# Nanobody design against DNA polymerase III subunit beta

The target, from Gammaproteobacteria and possibly a single domain: MNSSLSVNDLSSFFAARQHVLAALLFGSFATGRANMQSDLDIAVIPDNPLSANQTMALVRDLAMQFGRPVDVIDLAVQHGPVASEALTRGRLVYCADPVAYAERLRRMVYDQEDFVSVLRKADQMVIQRWLKTS

The starting nanobody, numbered sequentially along its chain: QVQLQESGGGLVQAGGSLRLSCAASGNISSIDAMGWYRQAPGKEREFVASINVFGNTDYADSVKGRFTISRDNAKNTVYLQMNSLKPEDTAVYYCAVQKTLEAFGEGNIDYWGQGTQVTVSS

Co-folded model of the target and the binder:
């Protein structure tokens, strides 16, 4: 009933939304392992952090168009392993502002170095092995 | 709306190599994945290899390490390099196109090529 997921449809979806500067697809769709039950994992770089209403509208609109559960990550505010996965293993499906996208990548790399440095004092060997296996 | 032209099939001795090509034309901007299936006489068509728009590849267990799929975006062509060929690899090989990002699979295939014969002799 709802359309299948294509790169062109994702790009067109975000092109209609001026407050989104870039969008990335990550998770099973980005790796080619998605099935009919897979969630749609989307990370966005908005011009300003998304309000709760804006996030809910994106989730609702994406879920309605693509016929599956949707997770949206706002990279303006979210950090940590999921944001790192989205930026390092995700696939850019829309970009209106390449400079904003590049800056977000640069910031994430810097944050990872700080995180690894702190974990070296606590329990870095376990974390390092996990990061190396991805 | 998408046309597929396979080439590169033929007869080869066991242990030999062949390279299959599949050139796509028409509405190629809609292609999110391409790949290969094969069908031996009396058997069901089976998955061989795929590559998607992001460069992710997948292989059937029976061909891993021997076959390599690659893509030439400038020519809109996908290649299947088949090394260390065995008589069990004898089949008609079909190029397939998928216009979506779901895992490459027969139920998701939008276009099929006409097939090219690969015969591996003992």
């Amino acid at each position: 009933m709802n359309s299948s997921l294509s790169v062109n449809d994702l790009s067109s979806f975000f092109a209609a939304r001026q407050h989104v500067l870039a969008a990335l697809l990550f998770g099973s769709f980005a790796t080619g392992r998605a099935n009919m039950q897979s969630d749609l994992d989307i990370a966005v770089i908005p011009d300003n952090p998304l309000s709760a209403n804006q996030t809910m509208a994106l989730v609702r609109d994406l879920a309605m168009q693509f016929g599956r559960p949707v997770d949206v990550i706002d990279l303006a505010v979210q950090h940590g392993p999921v944001a790192s996965e989205a930026l390092t293993r995700g696939r850019l499906v829309y970009c209106a502002d390449p400079v904003a996208y590049a800056e977000r990548l640069r910031r994430m790399v810097y944050d990872q170095e700080d995180f690894v440095s702190v974990l070296r004092k606590a329990d870095q060997m376990v974390i390092q092995r996990w990061l190396k296996t991805s | 709306q998408v046309q597929l032209q396979e080439s590169g099939g033929g007869l080869v001795q066991a242990g030999g190599s062949l390279r299959l090509s599949c050139a796509a034309s028409g509405n190629i901007s809609s292609i999110d994945a391409m790949g290969w299936y094969r069908q031996a006489p009396g058997k069901e068509r089976e998955f061989v290899a795929s590559i998607n728009v992001f460069g992710n590849t997948d292989y059937a267990d029976s061909v891993k390490g021997r076959f390599t799929i690659s893509r030439d975006n400038a020519k809109n062509t996908v290649y299947l390099q088949m090394n260390s060929l065995k008589p069990e690899d004898t089949a008609v090989y079909y190029c397939a196109v998928q216009k979506t990002l779901e895992a490459f699979g027969e139920g998701n295939i939008d276009y099929w090529g006409q097939g090219t014969q690969v015969t591996v002799s003992s």

All structures here are computed, so every effect on binding is a prediction rather than a measurement.

## N56S, L101M and E102Y

In the starting design, our first baseline, CDR2 residue N56 hydrogen-bonds to the backbone of target A30 and T31. In CDR3, L101 pairs backbones with target L5 and rests against V7, while E102 lies against target F29 and forms a salt bridge with R68.

Predicted binding is much weaker, with no reliable pose. Tyrosine cannot keep the salt bridge, but any of the changes could be responsible.

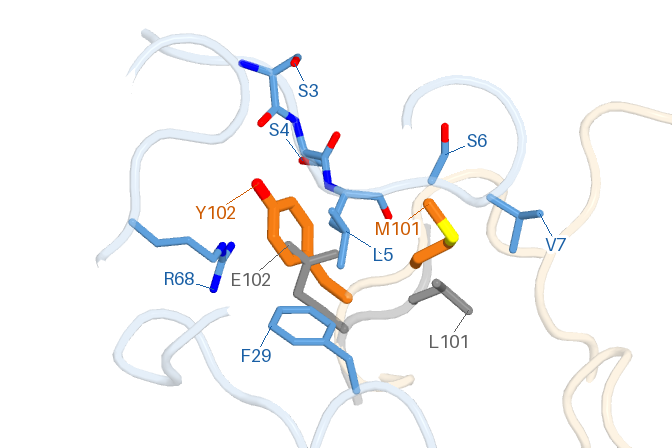
L101M and E102Y overlaid on the baseline pose near target V7 and R68, with old side chains gray, new ones orange and target residues blue. Each close-up shows one of several predicted models, with close polar atoms joined by dashes; the discussion ignores those that don't recur across predictions.

## F54K and L101Y

CDR2's F54 nestles among target V7, L25, A30 and R91, and L101 also touches V7.

Modeled binding weakens sharply, and the placement becomes uncertain. Lysine probably suits this greasy patch poorly, especially beside an arginine, and tyrosine may crowd it.

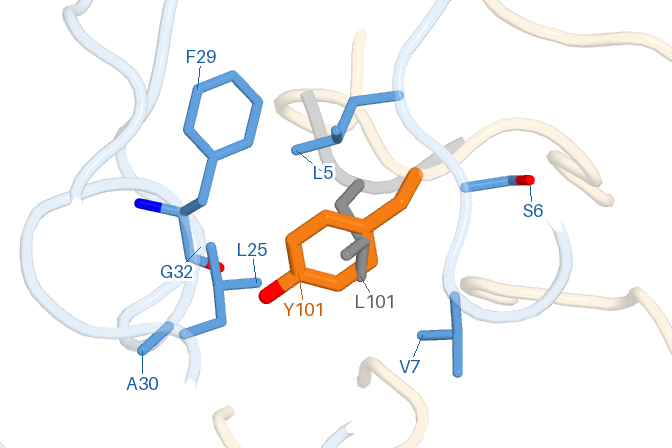
L101Y overlaid on the baseline pose near target L5, V7 and F29.

## E102R and A103G

E102 pairs with target R68, and neighboring A103 makes a backbone hydrogen bond with target A34.

The result is far weaker predicted binding and no dependable pose. Arginine may repel target R68, while glycine may loosen the loop.

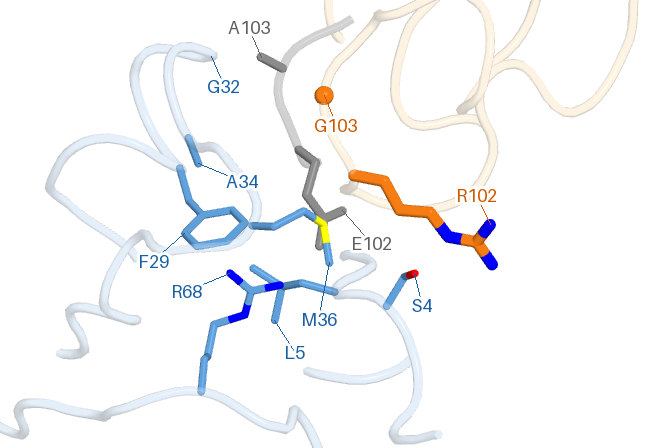
E102R and A103G overlaid on the baseline pose near target A34 and R68.

## N52D and N56D

CDR2's N52 only grazes target G32, whereas N56 bonds to the backbone of target A30 and T31.

Binding is predicted to be weaker, and no convincing pose emerges. Aspartate lacks asparagine's hydrogen-bond donor, which may matter opposite backbone carbonyls.

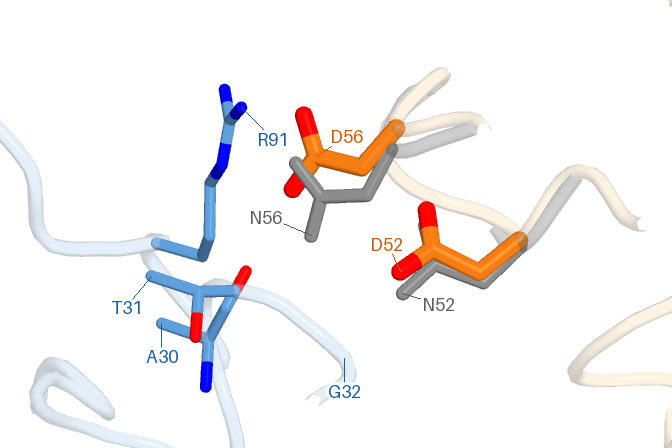
N52D and N56D overlaid on the baseline pose near target A30, T31 and G32.

## N52G and V53S

These CDR2 residues lightly brush target G32 and V7, respectively.

Predicted binding is much weaker, without a trustworthy pose. Such slight contacts do not explain the loss; perhaps the residues support the loop's shape.

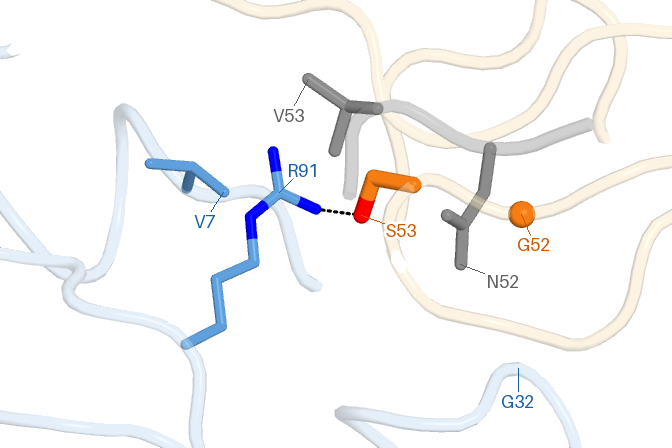
N52G and V53S near target V7, G32 and R91.

## E102L and G105E

E102 contacts target F29 and R68, while G105, also in CDR3, has no lasting contact.

Predicted binding is stronger, and this design becomes the baseline. L102 lies against target F29, A34, N35 and M36, so nonpolar packing may compensate for the lost salt bridge. The binder's F54 also reaches target V93, and N56 bonds to target R91. E105 makes no steady contact, though an indirect contribution is possible.

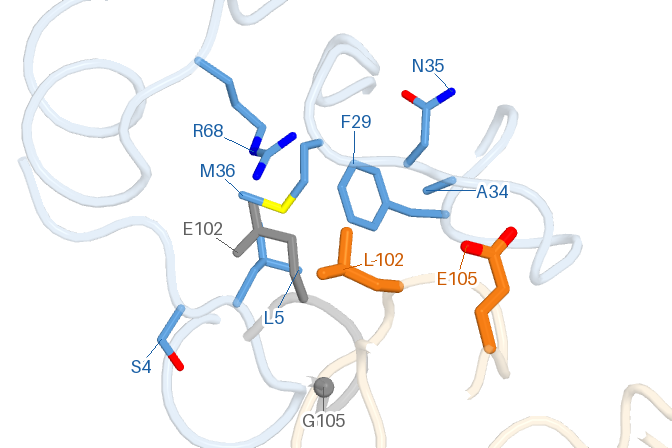
E102L and G105E, with target F29, A34, M36 and R68.

## S29D, N56R and A103G

CDR1's S29 has a backbone hydrogen bond with target N8. N56 bonds to target A30 and R91, and A103 pairs backbones with target A34 while touching R33.

The model gives far weaker binding and cannot place the nanobody reliably. A long, positive side chain near target R91 is one plausible cause.

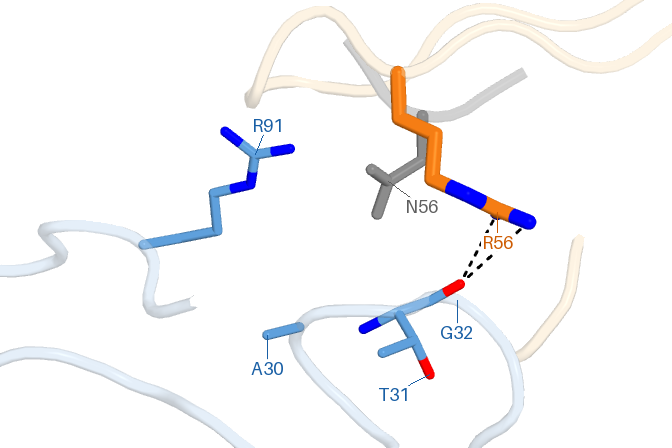
N56R near target A30, T31 and R91.

## G55D and T100S

G55 in CDR2 has no steady contact, and T100 in CDR3 just skims target S4 and L5.

Binding comes out stronger in the prediction, so both changes enter the baseline. Neither new residue adds contacts. F54 regains a backbone hydrogen bond to target R91, while the bonds from S29 to target N8 and N56 to target R91 disappear. The contacts offer no clear explanation.

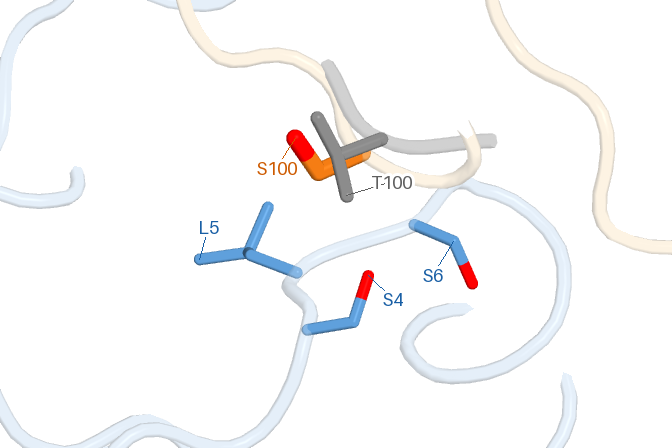
T100S beside target S4, L5 and S6.

## S29G, N56G and L102E

S29 now only brushes target N8. N56 bonds to the backbone of target A30 and T31, and L102 rests on target F29 and A34 through M36.

Predicted binding is stronger, making this the baseline. Both glycines touch the target only lightly, and the pose shifts. E102 recovers its salt bridge with target R68 and bonds to the L5 backbone, while A103 loses its bond to target A34.

In CDR2, N52 now bonds to the backbone of target F29 and A30, and T57 gains a backbone bond with target R33. Removing the side chain at 56 may let this loop settle differently, though no change is tested alone.

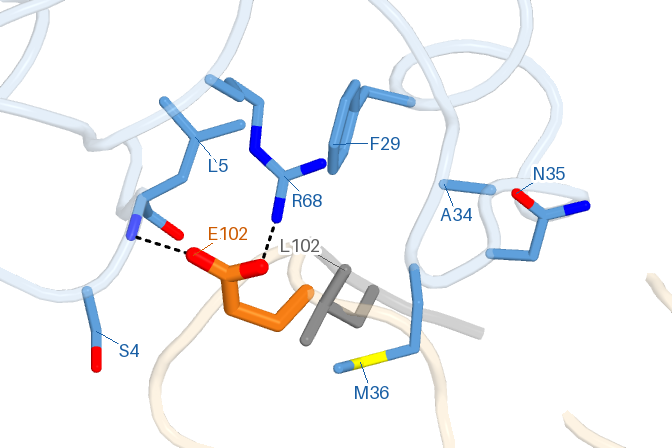
L102E near target L5, F29 and R68.

## L101F and E102V

L101 holds target L5 and V7, and E102 bonds to target L5 and R68.

Much weaker binding is predicted, with no settled pose. Valine cannot make glutamate's polar contacts, and phenylalanine may fit leucine's space badly.

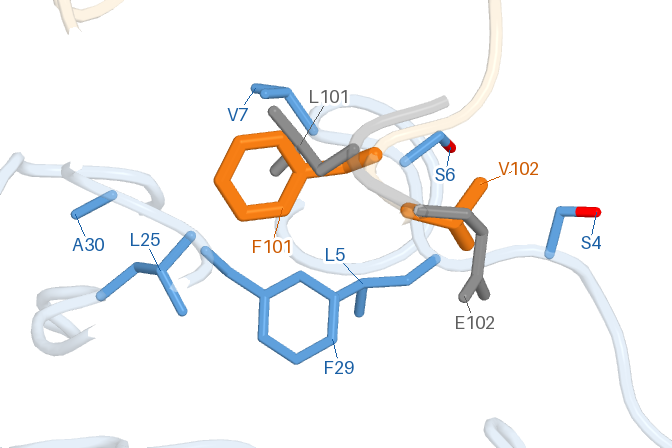
L101F and E102V overlaid on the baseline pose near target L5, V7 and F29.

## E102L and E105G

E102 links target L5 and R68, while E105 has no persistent contact.

Modeled binding is far weaker. L102 again lies against target F29, A34 and N35, but the pose shifts and N52 loses its backbone partners. Leucine belonged to an earlier improvement, so its value probably depends on the surrounding sequence, possibly including E105.

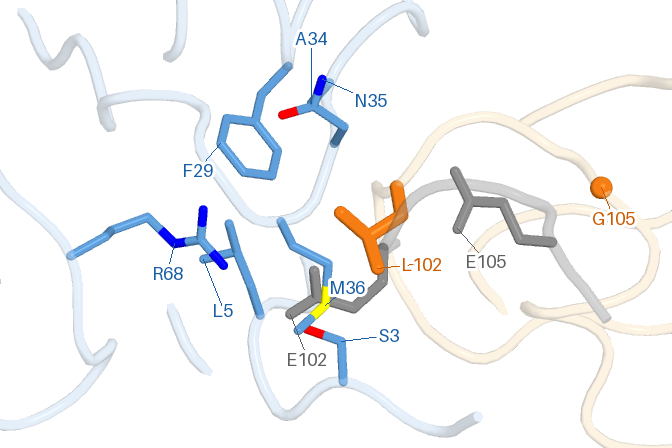
E102L and E105G, with target F29, A34, N35 and R68.

## N52R and F54W

N52 bonds to the backbone of target F29 and A30, and F54 occupies the patch between target V7 and R91.

Predicted binding becomes much weaker, leaving no credible pose. Both replacements are larger and may overfill their sites.

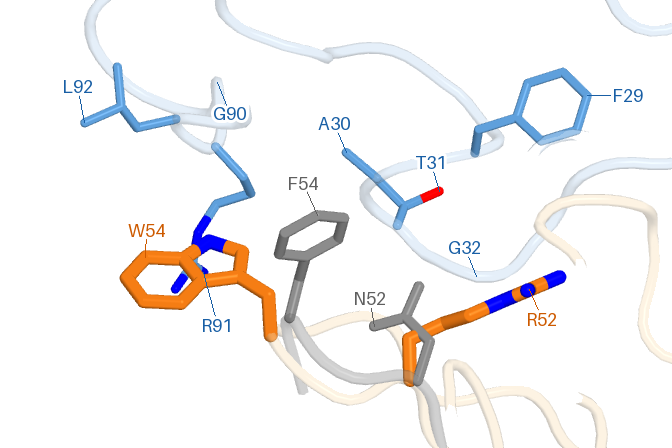
N52R and F54W overlaid on the baseline pose near target F29, A30 and R91.

## N52L, L101T and E102H

N52 bonds to target F29 and A30, L101 contacts target L5 and V7, and E102 pairs with target R68.

Here binding is expected to be far weaker, and the pose is unresolved. Losing an amide, some nonpolar surface and a negative charge probably undermines several anchors together.

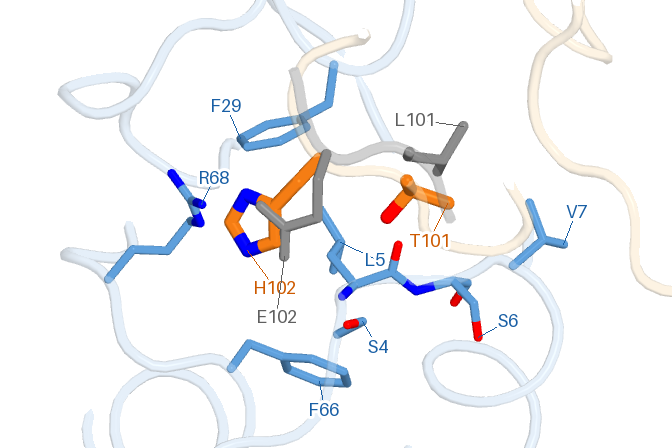
L101T and E102H overlaid on the baseline pose near target L5, V7 and R68.

## G56K and L101Q

G56 skims target A30 through G32, and L101 sits against target L5 and V7.

The prediction is much weaker binding, in a different pose. Binder K56 lands near the like charge of target R17, while Q101 contacts target M56 and R60. Added bulk at 56 and polarity at 101 may each disfavor the original site.

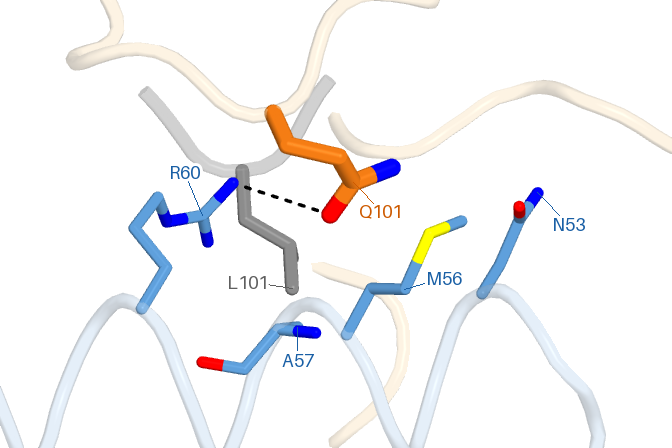
L101Q near target M56 and R60, with the baseline binder laid onto the new pose.

## N52H, E102Y and A103W

N52 bonds to target F29 and A30, E102 pairs with target R68, and A103 grazes target A34 and N35.

Computed binding is far weaker. H52 keeps the bond to target F29 but not A30, Y102 lies along target S3 through L5, and W103 covers target N35 and M36. The new packing apparently cannot repay the lost salt bridges, from E102 to target R68 and from binder D58 to target R33.

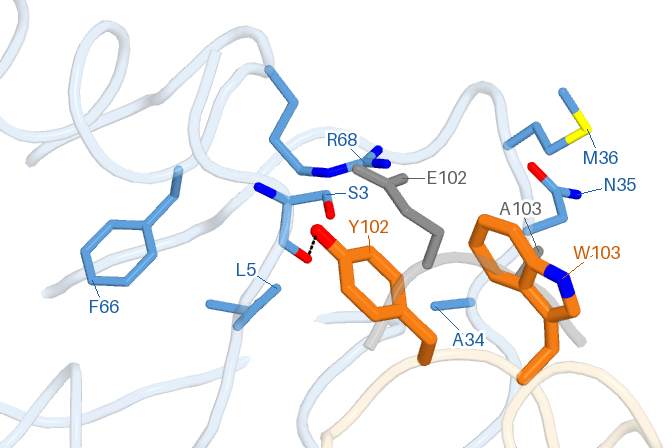
E102Y and A103W near target S3, N35, M36 and R68.

## G56N and S100Y

G56 lightly touches target A30 through G32, as S100 does target S4 through S6.

Predicted binding weakens greatly. N56 recovers its backbone bonds and Y100 packs along target S4 through S6, but the pose shifts, costing N52 its bonds and T57 its bond to target R33. N52 and N56 may compete for the same stretch of backbone, though tyrosine could also drive the shift.

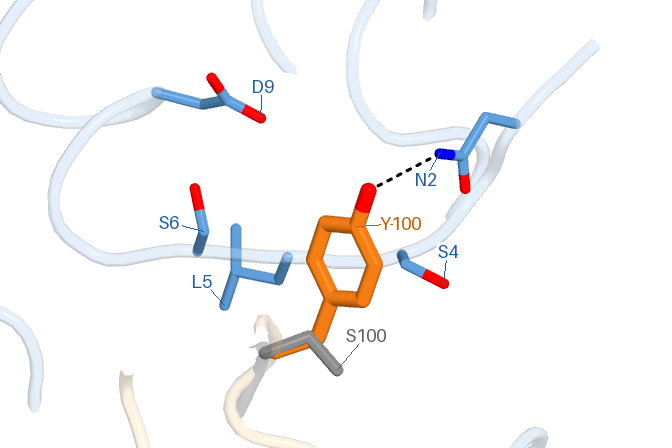
S100Y beside target S4, L5 and S6.

## S30N and S100K

CDR1's S30 brushes target N8, and S100 skims target S4 through S6.

Binding is modeled as much weaker. N30 gains a hydrogen bond to target N8 and K100 leans on target S4, while N52 loses its bond to target F29. These modest differences do not readily explain so large a loss.

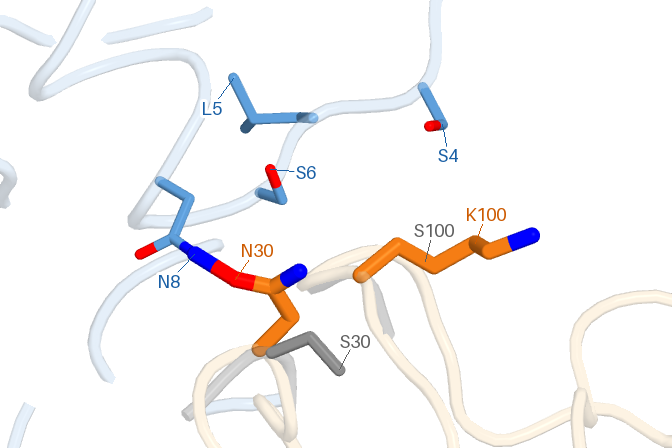
S30N and S100K near target S4 and N8, with the baseline binder laid onto the new pose.

## G56Q, L101V and E105M

G56 grazes target A30 through G32, L101 contacts target L5 and V7, and E105 has no steady partner.

Far weaker predicted binding follows, with no reliable placement. Glutamine may crowd CDR2, and valine may be too short to reach target V7 well.

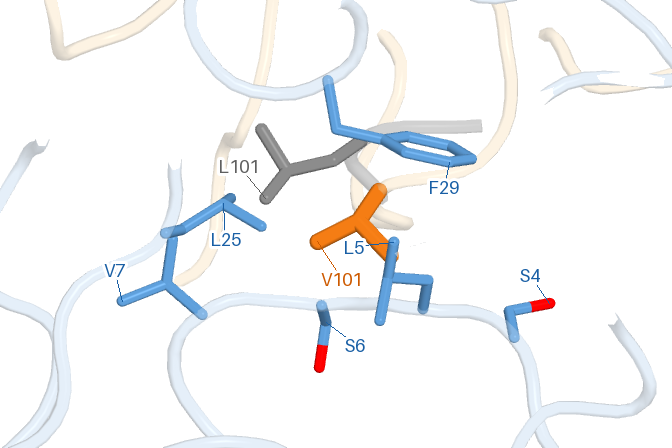
L101V overlaid on the baseline pose near target L5 and V7.

## What the predictions favor

The best design is the baseline formed by S29G, N56G and L102E. It differs from the start by S29G, G55D, N56G, T100S and G105E, and has much stronger predicted binding with a confidently modeled interface.

Its sequence: QVQLQESGGGLVQAGGSLRLSCAASGNIGSIDAMGWYRQAPGKEREFVASINVFDGTDYADSVKGRFTISRDNAKNTVYLQMNSLKPEDTAVYYCAVQKSLEAFEEGNIDYWGQGTQVTVSS

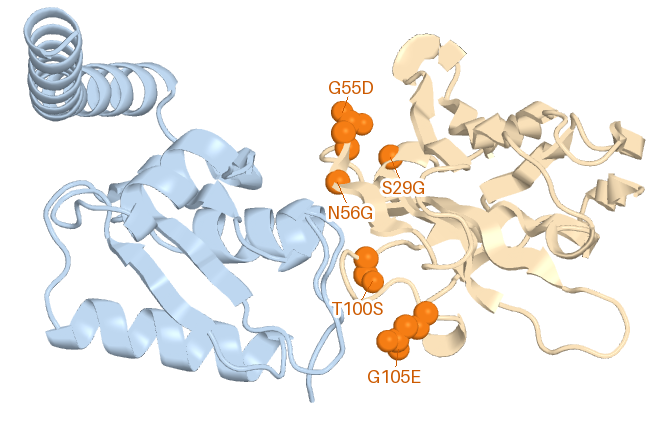
The final complex, with the target pale blue, the binder pale orange and side chains that differ from the start as orange spheres.

The predictions favor a nonpolar core around target V7, made of binder F54, which also reaches target L25, A30 and R91, and binder L101. Every design replacing either fares much worse, although always alongside other changes.

Around that core, they favor polar groups matched to the target's backbone. Binder D32 bonds to target V7, N52 to target F29 and A30, and the main chains of T57 and L101 to target T31 and L5, respectively. Acidic side chains at binder positions 58 and 102 meet target R33 and R68, though leucine can serve at 102 in another context.

Small residues at 56 and 100 suit the final pose, and D55 and E105 are worth keeping although their roles are unexplained. The predictions discourage introducing lysine or arginine at this arginine-bordered site, and adding bulk that gains contacts at the expense of existing hydrogen bonds and salt bridges.